# Side-chain replacements in a nanobody modelled against HPr

The starting design was a 117-residue nanobody directed at a Bacillaceae protein annotated as phosphotransferase system HPr.

Target sequence: MNGIISSSVVVRNRFSFRKMLEIHQAVKKYNGTLYLSSQQKVVDASSLTKLVSFLLTVEQQTSLKIILEGNDTETHLEQFRRMLANETSIVNRNLIESSDSFQM

Starting nanobody: QVQLQESGGGLVQPGGSLRLSCAASGFTLSNLFMRWYRQAPGEEREFVAFIIPALGRTNYADSVKGRFTISRDNGKNTLYLQMNSLKPEDTAVYFCVADLFSGGLSWGQGTQVTVSS

Backbone model:
Amino acid sequence: MNGIISSSVVVRNRFSFRKMLEIHQAVKKYNGTLYLSSQQKVVDASSLTKLVSFLLTVEQQTSLKIILEGNDTETHLEQFRRMLANETSIVNRNLIESSDSFQM
Amino acid sequence: QVQLQESGGGLVQPGGSLRLSCAASGFTLSNLFMRWYRQAPGEEREFVAFIIPALGRTNYADSVKGRFTISRDNGKNTLYLQMNSLKPEDTAVYFCVADLFSGGLSWGQGTQVTVSS
């Protein structure tokens, strides 16, 4: 079953190239698609070149939206969020987090 | 302020078609992630379709794939859901949803679709 989920984080530190490669490798292993969005730009993280170009433009103290399309989206969202824990922090929980048919 | 207004719902026989519209104001659709959800009586809201306009990306729930098509009209700032080969199981209130960059969803009021068996 295809699903989609999103979550926002705040960028606290710049992403190293090693971290960018780590993200890309994890995306290649995920049977689905990761999108990242900031400042009205969006990228499909399956392209390393586009991912790197996008992340180089993301400023500290700005929001970064993580969007997953595919199977087991909640589990994989947590995995990607943990991967980014040194570079980002979670936006305080409120009623705006989305998932299939669920608001919380 | 983001506002969404759905229209185009109604009563239709099995096998019939409807086109839902979602008029957006307070933002440009090309800058947002847009979704359709539905909710049948006594059930949780269910994902139907999404579009990421900037990437030209669309996808659908397995239950509607091949029958429903999400699209948009840039000139009218309007999102569409073309629903073909409708089944009684498609009976629900359909919601247009904007996925805001600030980490929230903005929901329309909903439009009722009833497929009589």

Nothing was measured experimentally: all structures and outcomes were computed by structure prediction. Residues are numbered sequentially along each chain, not by an antibody scheme.

The nanobody lay mainly across the target's β-strands. Phe33 of CDR1 rested on target Ser37, Val42, Lys65 and Ile67. CDR2 covered target Ile4, Tyr35 and Val42 and made polar contacts with Glu69, while Asp99 of CDR3 formed a salt bridge with target Lys65. Each variant was compared with the parent, the best design up to that point. Replacements always refer to the nanobody.

## Phe50Met, Phe101Met and Ser102Thr

Phe50 lay against target Ile4 and Glu69, Phe101 met Gln40, and Ser102 grazed Ser8. The variant scored far below the parent and had no reliable placement. Exchanging two rigid rings for flexible chains may have loosened the fit.

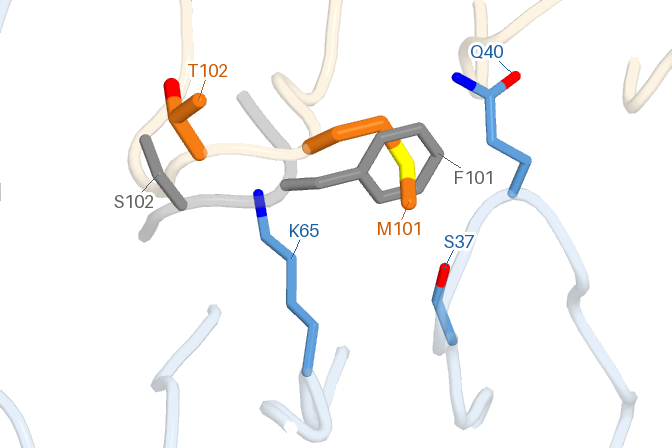
Phe101Met and Ser102Thr near target Ser37, Gln40 and Lys65, with old side chains gray, new ones orange and target residues blue. In every panel, a dashed line is a polar contact in that particular model; the discussion ignores those that don't recur across predictions.

## Arg35Tyr, Arg57Val and Leu100Arg

Arg35 touched target Ile4, Arg57 bonded to Tyr35 and Glu69, and the Leu100 backbone hydrogen-bonded to Lys65. A large loss was predicted, with no dependable pose. Valine could not preserve the Glu69 salt bridge, and Arg100 may have been repelled by target Lys65.

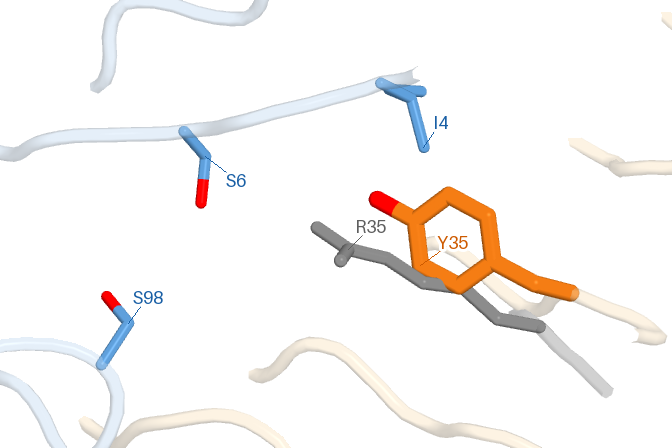
Arg35Tyr near target Ile4 and Ser6.

## Ile52Asp, Asp99Glu and Phe101Leu

Ile52 rested on target Tyr35, Asp99 bonded to Ser6 and Lys65, and Phe101 met Gln40. This combination ranked far worse and could not be placed confidently. Putting a charge in a hydrophobic contact, or lengthening the acid at 99, could have been responsible.

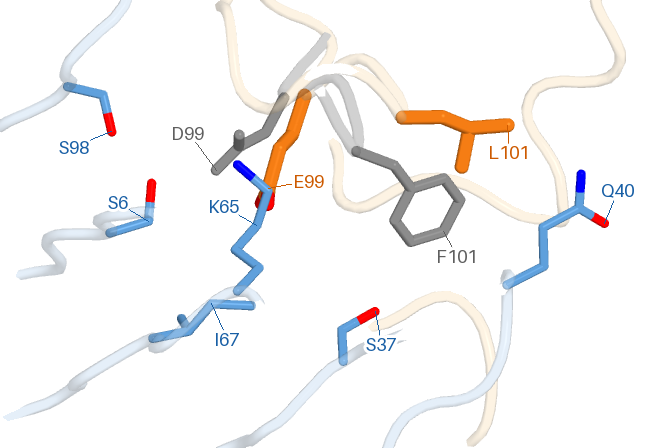
Asp99Glu and Phe101Leu laid onto the parent's pose, near target Ser6, Gln40 and Lys65.

## Ile52Tyr and Ala54Ile

Ile52 contacted target Tyr35, while Ala54 only brushed Val42. The pair was predicted to destabilize the complex severely, leaving its arrangement uncertain. Both side chains grew, possibly crowding CDR2 against the strands.

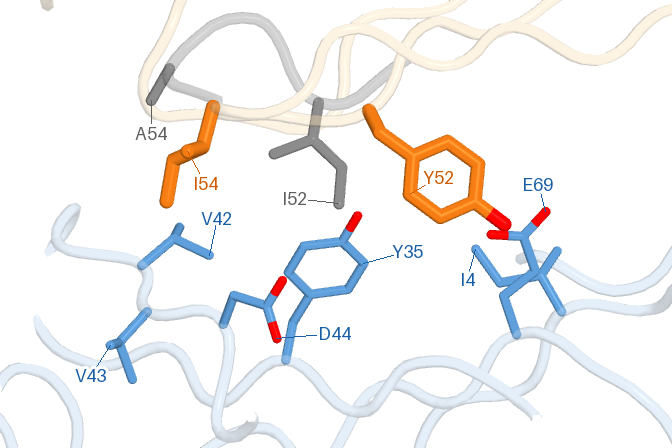
Ile52Tyr and Ala54Ile near target Tyr35 and Val42.

## Phe50Leu, Ile52Leu and Leu55Ala

These CDR2 residues together covered target Ile4, Tyr35, Val42 and Glu69. The variant fell far below the parent, without a trustworthy pose. All three remained nonpolar, suggesting that size and shape mattered as well as hydrophobicity.

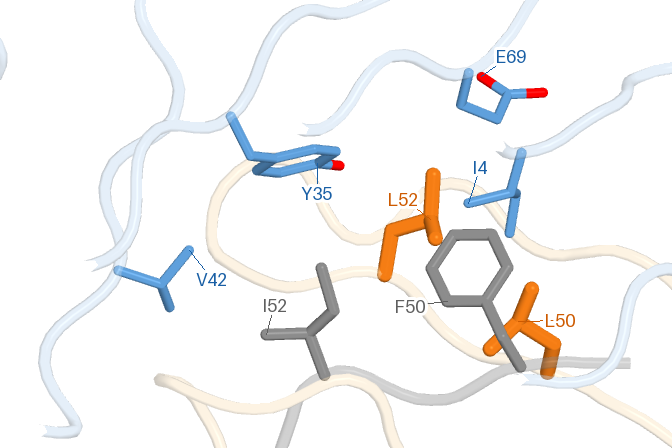
Phe50Leu and Ile52Leu near target Ile4, Tyr35, Val42 and Glu69.

## Leu32Thr, Gly103Glu and Leu105Tyr

Leu32 had no steady target contact; Gly103 skimmed target Ser8, Lys65 and Glu97, and Leu105 grazed Ile96. The result was a large predicted loss and an unresolved pose. Such faint contacts did not explain it, although replacing glycine may have restricted the CDR3 backbone.

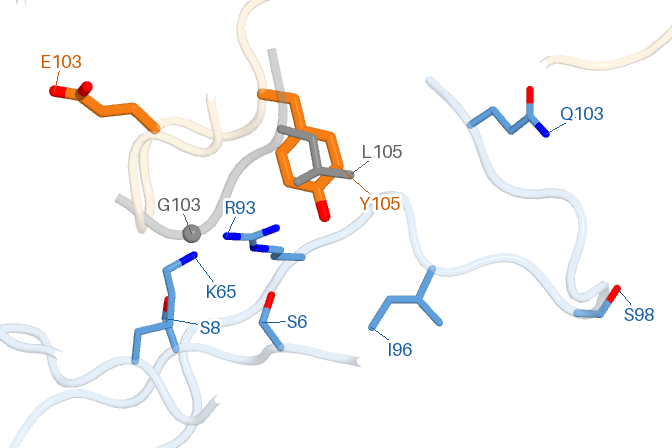
Leu105Tyr and Gly103Glu near target Ser8, Lys65 and Ile96.

## Leu55Tyr, Phe101Leu and Leu105Asn

Leu55 lay on target Tyr35 and Val42, Phe101 met Gln40, and Leu105 grazed Ile96. The variant ranked about level with the parent, which was retained.

In a shifted pose, Tyr55 extended to target Val43 and Asp44, hydrogen-bonding to the Asp44 backbone. Leu101 still met Gln40, and Asn105 hydrogen-bonded to Glu97. These additions were perhaps offset because Phe33 left target Ser37 and Val42, and Leu100 lost its bond to Lys65.

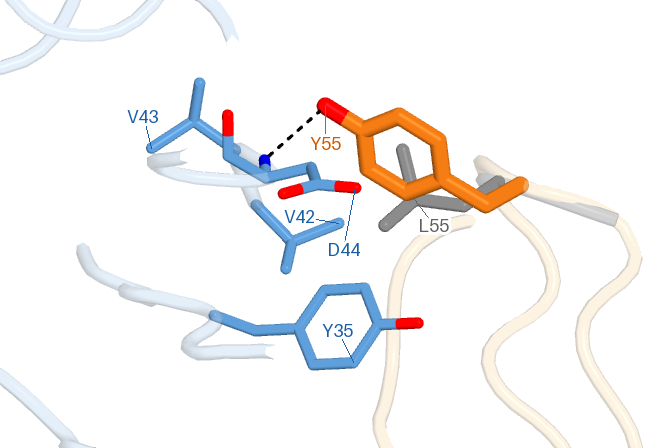
Leu55Tyr beside target Tyr35, Val42, Val43 and Asp44.

## Phe33Val, Arg35Gln and Phe50Arg

Phe33 spanned target Ser37, Val42, Lys65 and Ile67, while Arg35 and Phe50 both touched Ile4. The variant ranked far worse, and no convincing complex emerged. Less nonpolar bulk at 33 and a charge at 50 plausibly suited the target's isoleucines poorly.

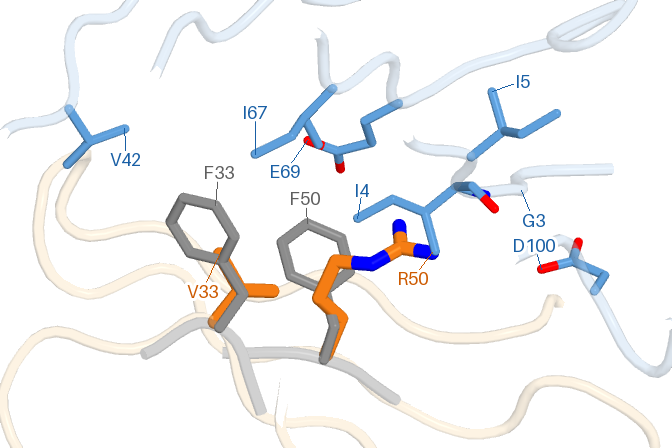
Phe33Val and Phe50Arg laid onto the parent's pose, near target Ile4, Ile67 and Glu69.

## Asp99Lys, Gly103Asn and Leu105Met

Asp99 bonded to target Ser6 and Lys65, whereas Gly103 and Leu105 made only glancing contacts. Strong destabilization was predicted, with no reliable placement. The charge reversal at 99 probably turned attraction to target Lys65 into repulsion, though it was not tested alone.

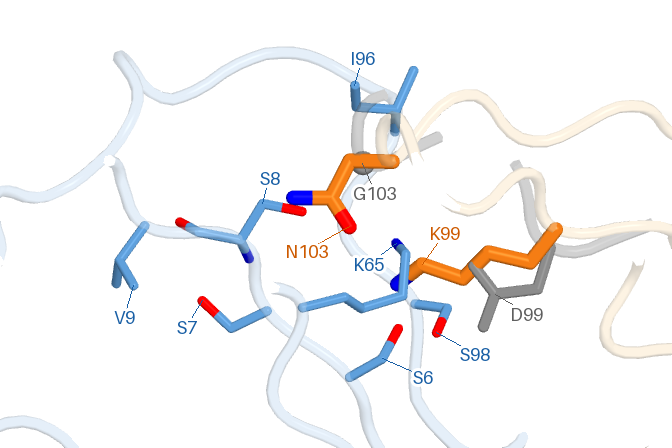
Gly103Asn and Asp99Lys laid onto the parent's pose, near target Ser6, Ser8 and Lys65.

## Leu55Pro and Asn59Ser

Leu55 covered target Tyr35 and Val42, and Asn59 hydrogen-bonded to Glu69. The pair scored far below the parent and left the pose undetermined. Proline may have distorted CDR2 while withdrawing some of its hydrophobic cover.

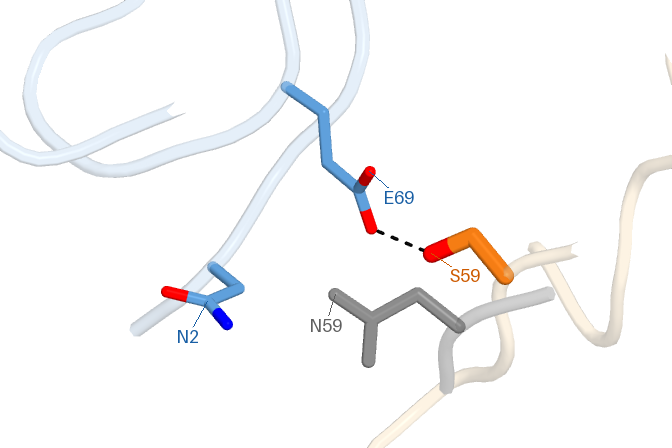
Asn59Ser near target Asn2 and Glu69.

## Arg57His and Phe101Val

Arg57 hydrogen-bonded to target Tyr35 and formed a salt bridge with Glu69; Phe101 met Gln40. The variant ranked better and became the parent, with both replacements carried forward.

The pose shifted, and His57 hydrogen-bonded to both target Tyr35 and Glu69. Val101 settled against target Ser63 and Lys65, the backbones of Val101 and Gly103 hydrogen-bonded to Ser8, and nanobody Asn31 reached Gln40. The compact valine may have let CDR3 approach the strands, but its contribution was not isolated.

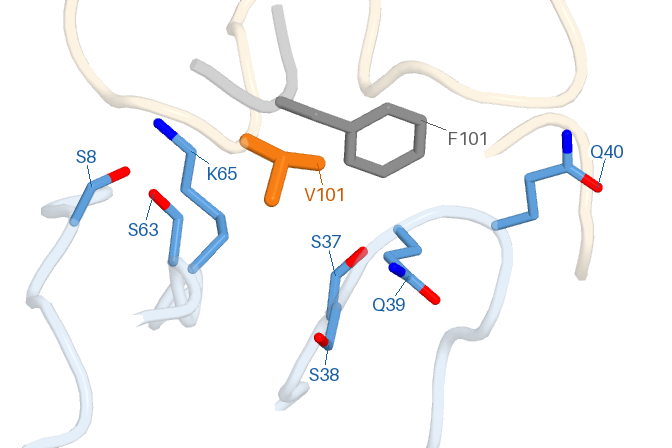
Phe101Val near target Ser8, Gln40, Ser63 and Lys65.

## Phe33Leu, His57Arg and Leu105Tyr

In the new parent, Phe33 rested on target Ile4 and Ile67, His57 bonded to Tyr35 and Glu69, and Leu105 brushed Ser98. A large gain was predicted, and this variant became the parent.

Leu33 kept both isoleucine contacts, the restored Arg57 regained its salt bridge with target Glu69, and Tyr105 only skimmed Ser6, Ile96 and Glu97. Nanobody Asn59 lost its bond to Glu69, but Asn31 gained hydrogen bonds to target Ser37 and the Ser38 backbone, and contact with Lys41. The smaller residue at 33 may have allowed CDR1 to seat more closely, although the three replacements shared the credit.

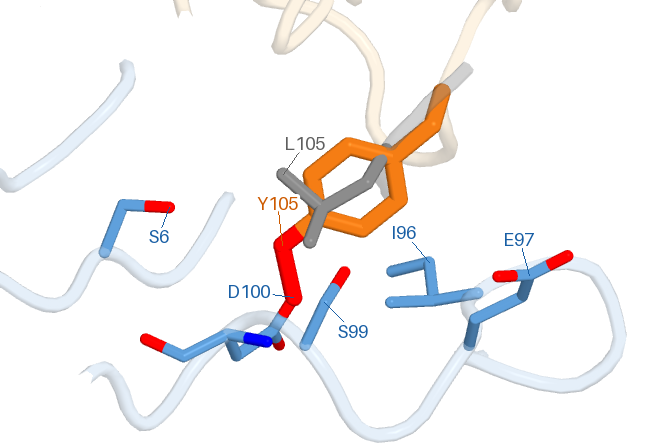
Leu105Tyr near target Ser6, Ile96 and Glu97.

## Ser102Thr and Gly103Glu

Ser102 grazed target Ser8, Ser63 and Val91, and the Gly103 backbone hydrogen-bonded to Ser8. The variant ranked far worse. In a shifted pose, the Thr102 backbone bonded to target Lys65, and Glu103 met Val91 instead of Ser8. Nanobody Asn31 lost bonds to target Ser37 and Ser38, suggesting that added bulk in CDR3 had also displaced CDR1.

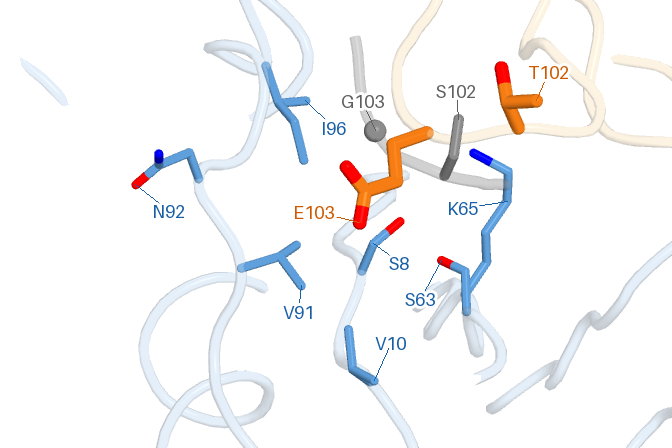
Gly103Glu and Ser102Thr near target Ser8, Lys65 and Val91.

## Asn31Thr, Leu100Trp and Tyr105Met

Asn31 hydrogen-bonded to target Ser37, Ser38 and Gln39 and lay against Gln40, Lys41 and Val42. The Leu100 backbone bonded to target Lys65, and Tyr105 was peripheral. These replacements brought a large predicted loss.

The pose moved. Trp100 kept the backbone bond and Met105 remained marginal, but Thr31 retained only target Gln40. Threonine probably lacked the reach and amide group needed to engage this loop.

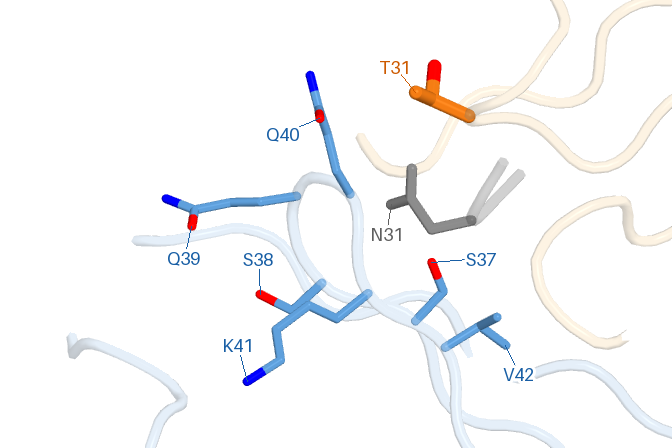
Asn31Thr beside target Ser37 through Val42.

## Leu33Gly, Ile52Pro and Val101Leu

Leu33 covered target Ile4 and Ile67, Ile52 touched Tyr35 and Val42, and Val101 nestled against Ser37, Ser38, Ser63 and Leu64. The variant scored far lower and had no credible pose. Glycine removed a hydrophobic contact and proline may have bent CDR2, so the effect of Leu101 was unclear.

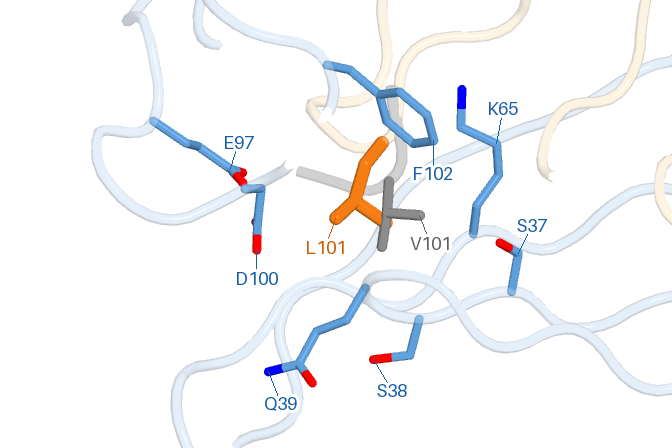
Val101Leu near target Ser37, Ser38 and Lys65.

## Asn31Asp and Leu100Phe

Asn31 held the target loop following Ser37, and the Leu100 backbone bonded to Lys65. The pair was predicted to destabilize the complex greatly. As the pose shifted, Asp31 lost all steady target contact and Phe100 merely brushed Lys65. Aspartate resembles asparagine in shape but cannot donate side-chain hydrogen bonds, which the loop's backbone carbonyls likely required.

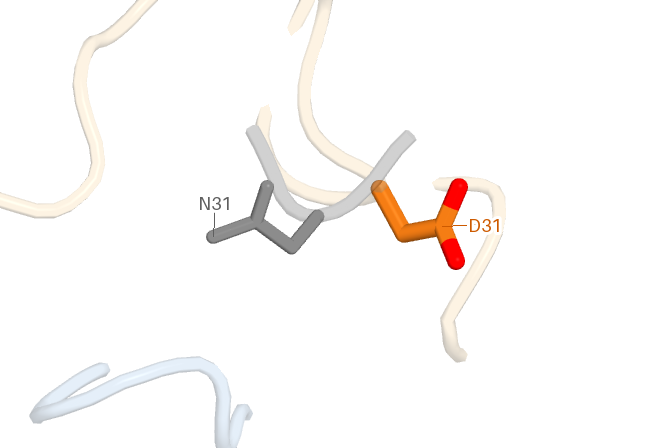
Asn31Asp with the parent laid onto the new pose, where no target residue was close enough to draw.

## Leu33Phe and Val101Phe

Leu33 lay on target Ile4 and Ile67, while Val101 sat by Ser37, Ser38, Ser63 and Leu64, its backbone bonded to Ser8. Restoring both phenylalanines gave a large predicted loss.

In the altered pose, Phe33 kept the isoleucine contacts and added target Ser6, but Phe101 moved to Gln40, Lys41 and Val42. Nanobody Asn31 lost its contact with Gln40 and bonds to Ser37 and Ser38, perhaps displaced by that ring. Because Tyr105 and Arg57 remained, the comparison showed that the smaller residues at 33 and 101, taken together, mattered to the parent's ranking.

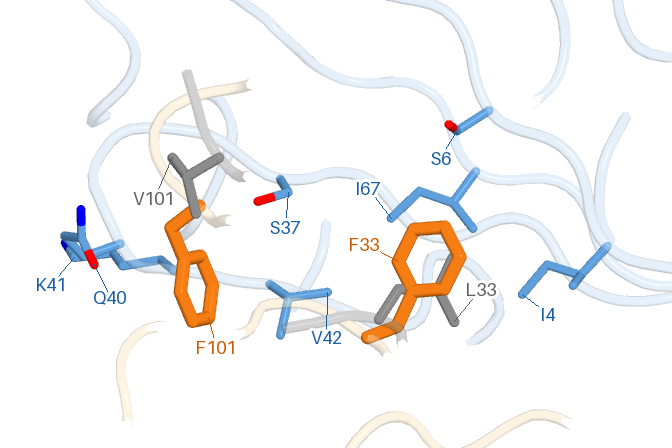
Val101Phe and Leu33Phe with the parent laid onto the new pose, near target Ile4, Gln40, Lys41 and Ile67.

## Asp99Gln and Gly103Glu

Asp99 bonded to target Ser6 and Lys65, and the Gly103 backbone to Ser8. The variant ranked far below the parent and could not be positioned reliably. Neutral glutamine could not maintain the salt bridge, and glutamate may have crowded the space that glycine left open.

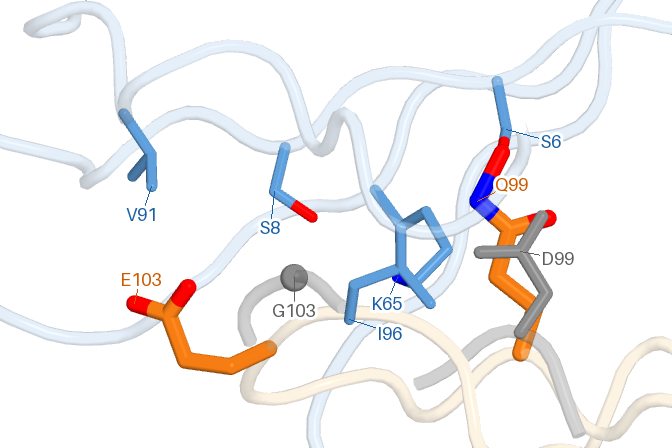
Asp99Gln and Gly103Glu near target Ser6, Ser8 and Lys65.

## Leu55Trp, Ser102His and Tyr105Ala

Leu55 rested on target Tyr35 and Val42, while Ser102 and Tyr105 touched the target only lightly. The prediction was a large loss.

Trp55 left target Tyr35 but kept Val42 and hydrogen-bonded to its backbone; His102 stayed marginal, and Ala105 had no steady contact. The pose shifted and nanobody Asn31 lost bonds to target Ser37 and Ser38, possibly because the bulkier side chains tilted the binder.

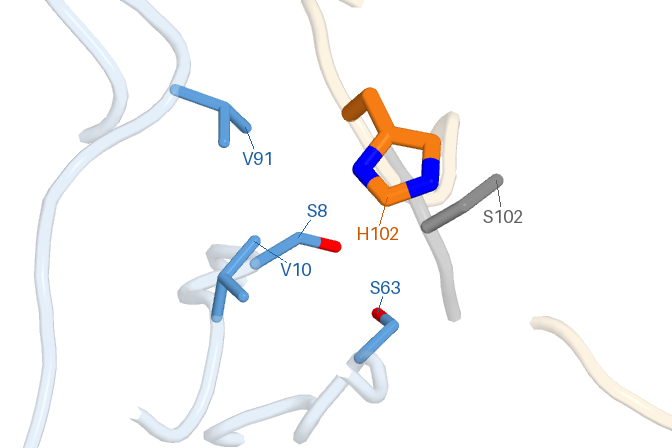
Ser102His near target Ser8, Ser63 and Val91.

## The best design and what the predictions favor

The best design carried Phe33Leu, Phe101Val and Leu105Tyr, with position 57 returned to arginine. It ranked far better than the start and had a confidently predicted interface.

Final nanobody: QVQLQESGGGLVQPGGSLRLSCAASGFTLSNLLMRWYRQAPGEEREFVAFIIPALGRTNYADSVKGRFTISRDNGKNTLYLQMNSLKPEDTAVYFCVADLVSGGYSWGQGTQVTVSS

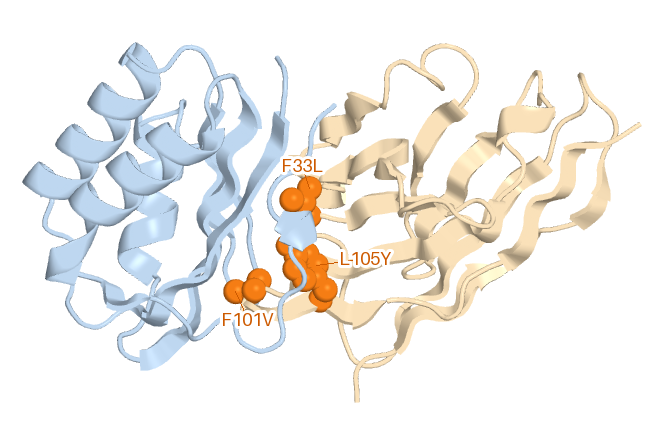
The final complex, with the target pale blue, the nanobody pale orange and side chains differing from the start as orange spheres.

The predictions favored close-fitting nonpolar side chains over the target's strands: Leu33 and Phe50 over Ile4, with Leu33 also reaching Ile67, and Ile52 and Leu55 over Tyr35 and Val42. Tyrosine at 55 was tolerated in one combination. Asp99 and Arg57 supplied complementary charges to target Lys65 and Glu69. At the margin, framework Arg45 and Trp107 met target Glu97, and Phe47 met target Phe102.

The favored pose also had an amide at nanobody position 31, hydrogen-bonding along target Ser37 to Gln39, and a compact CDR3 whose Leu100, Val101 and Gly103 backbones bonded to target Lys65 and Ser8. Tyr105 had little demonstrated role.

Because replacements were always made in groups, these preferences remain inferences. The predictions argued against restoring phenylalanine at both 33 and 101, enlarging Gly103, altering Asp99, placing charge or proline in the hydrophobic part of CDR2, and any change that pulled Asn31 away from the target loop.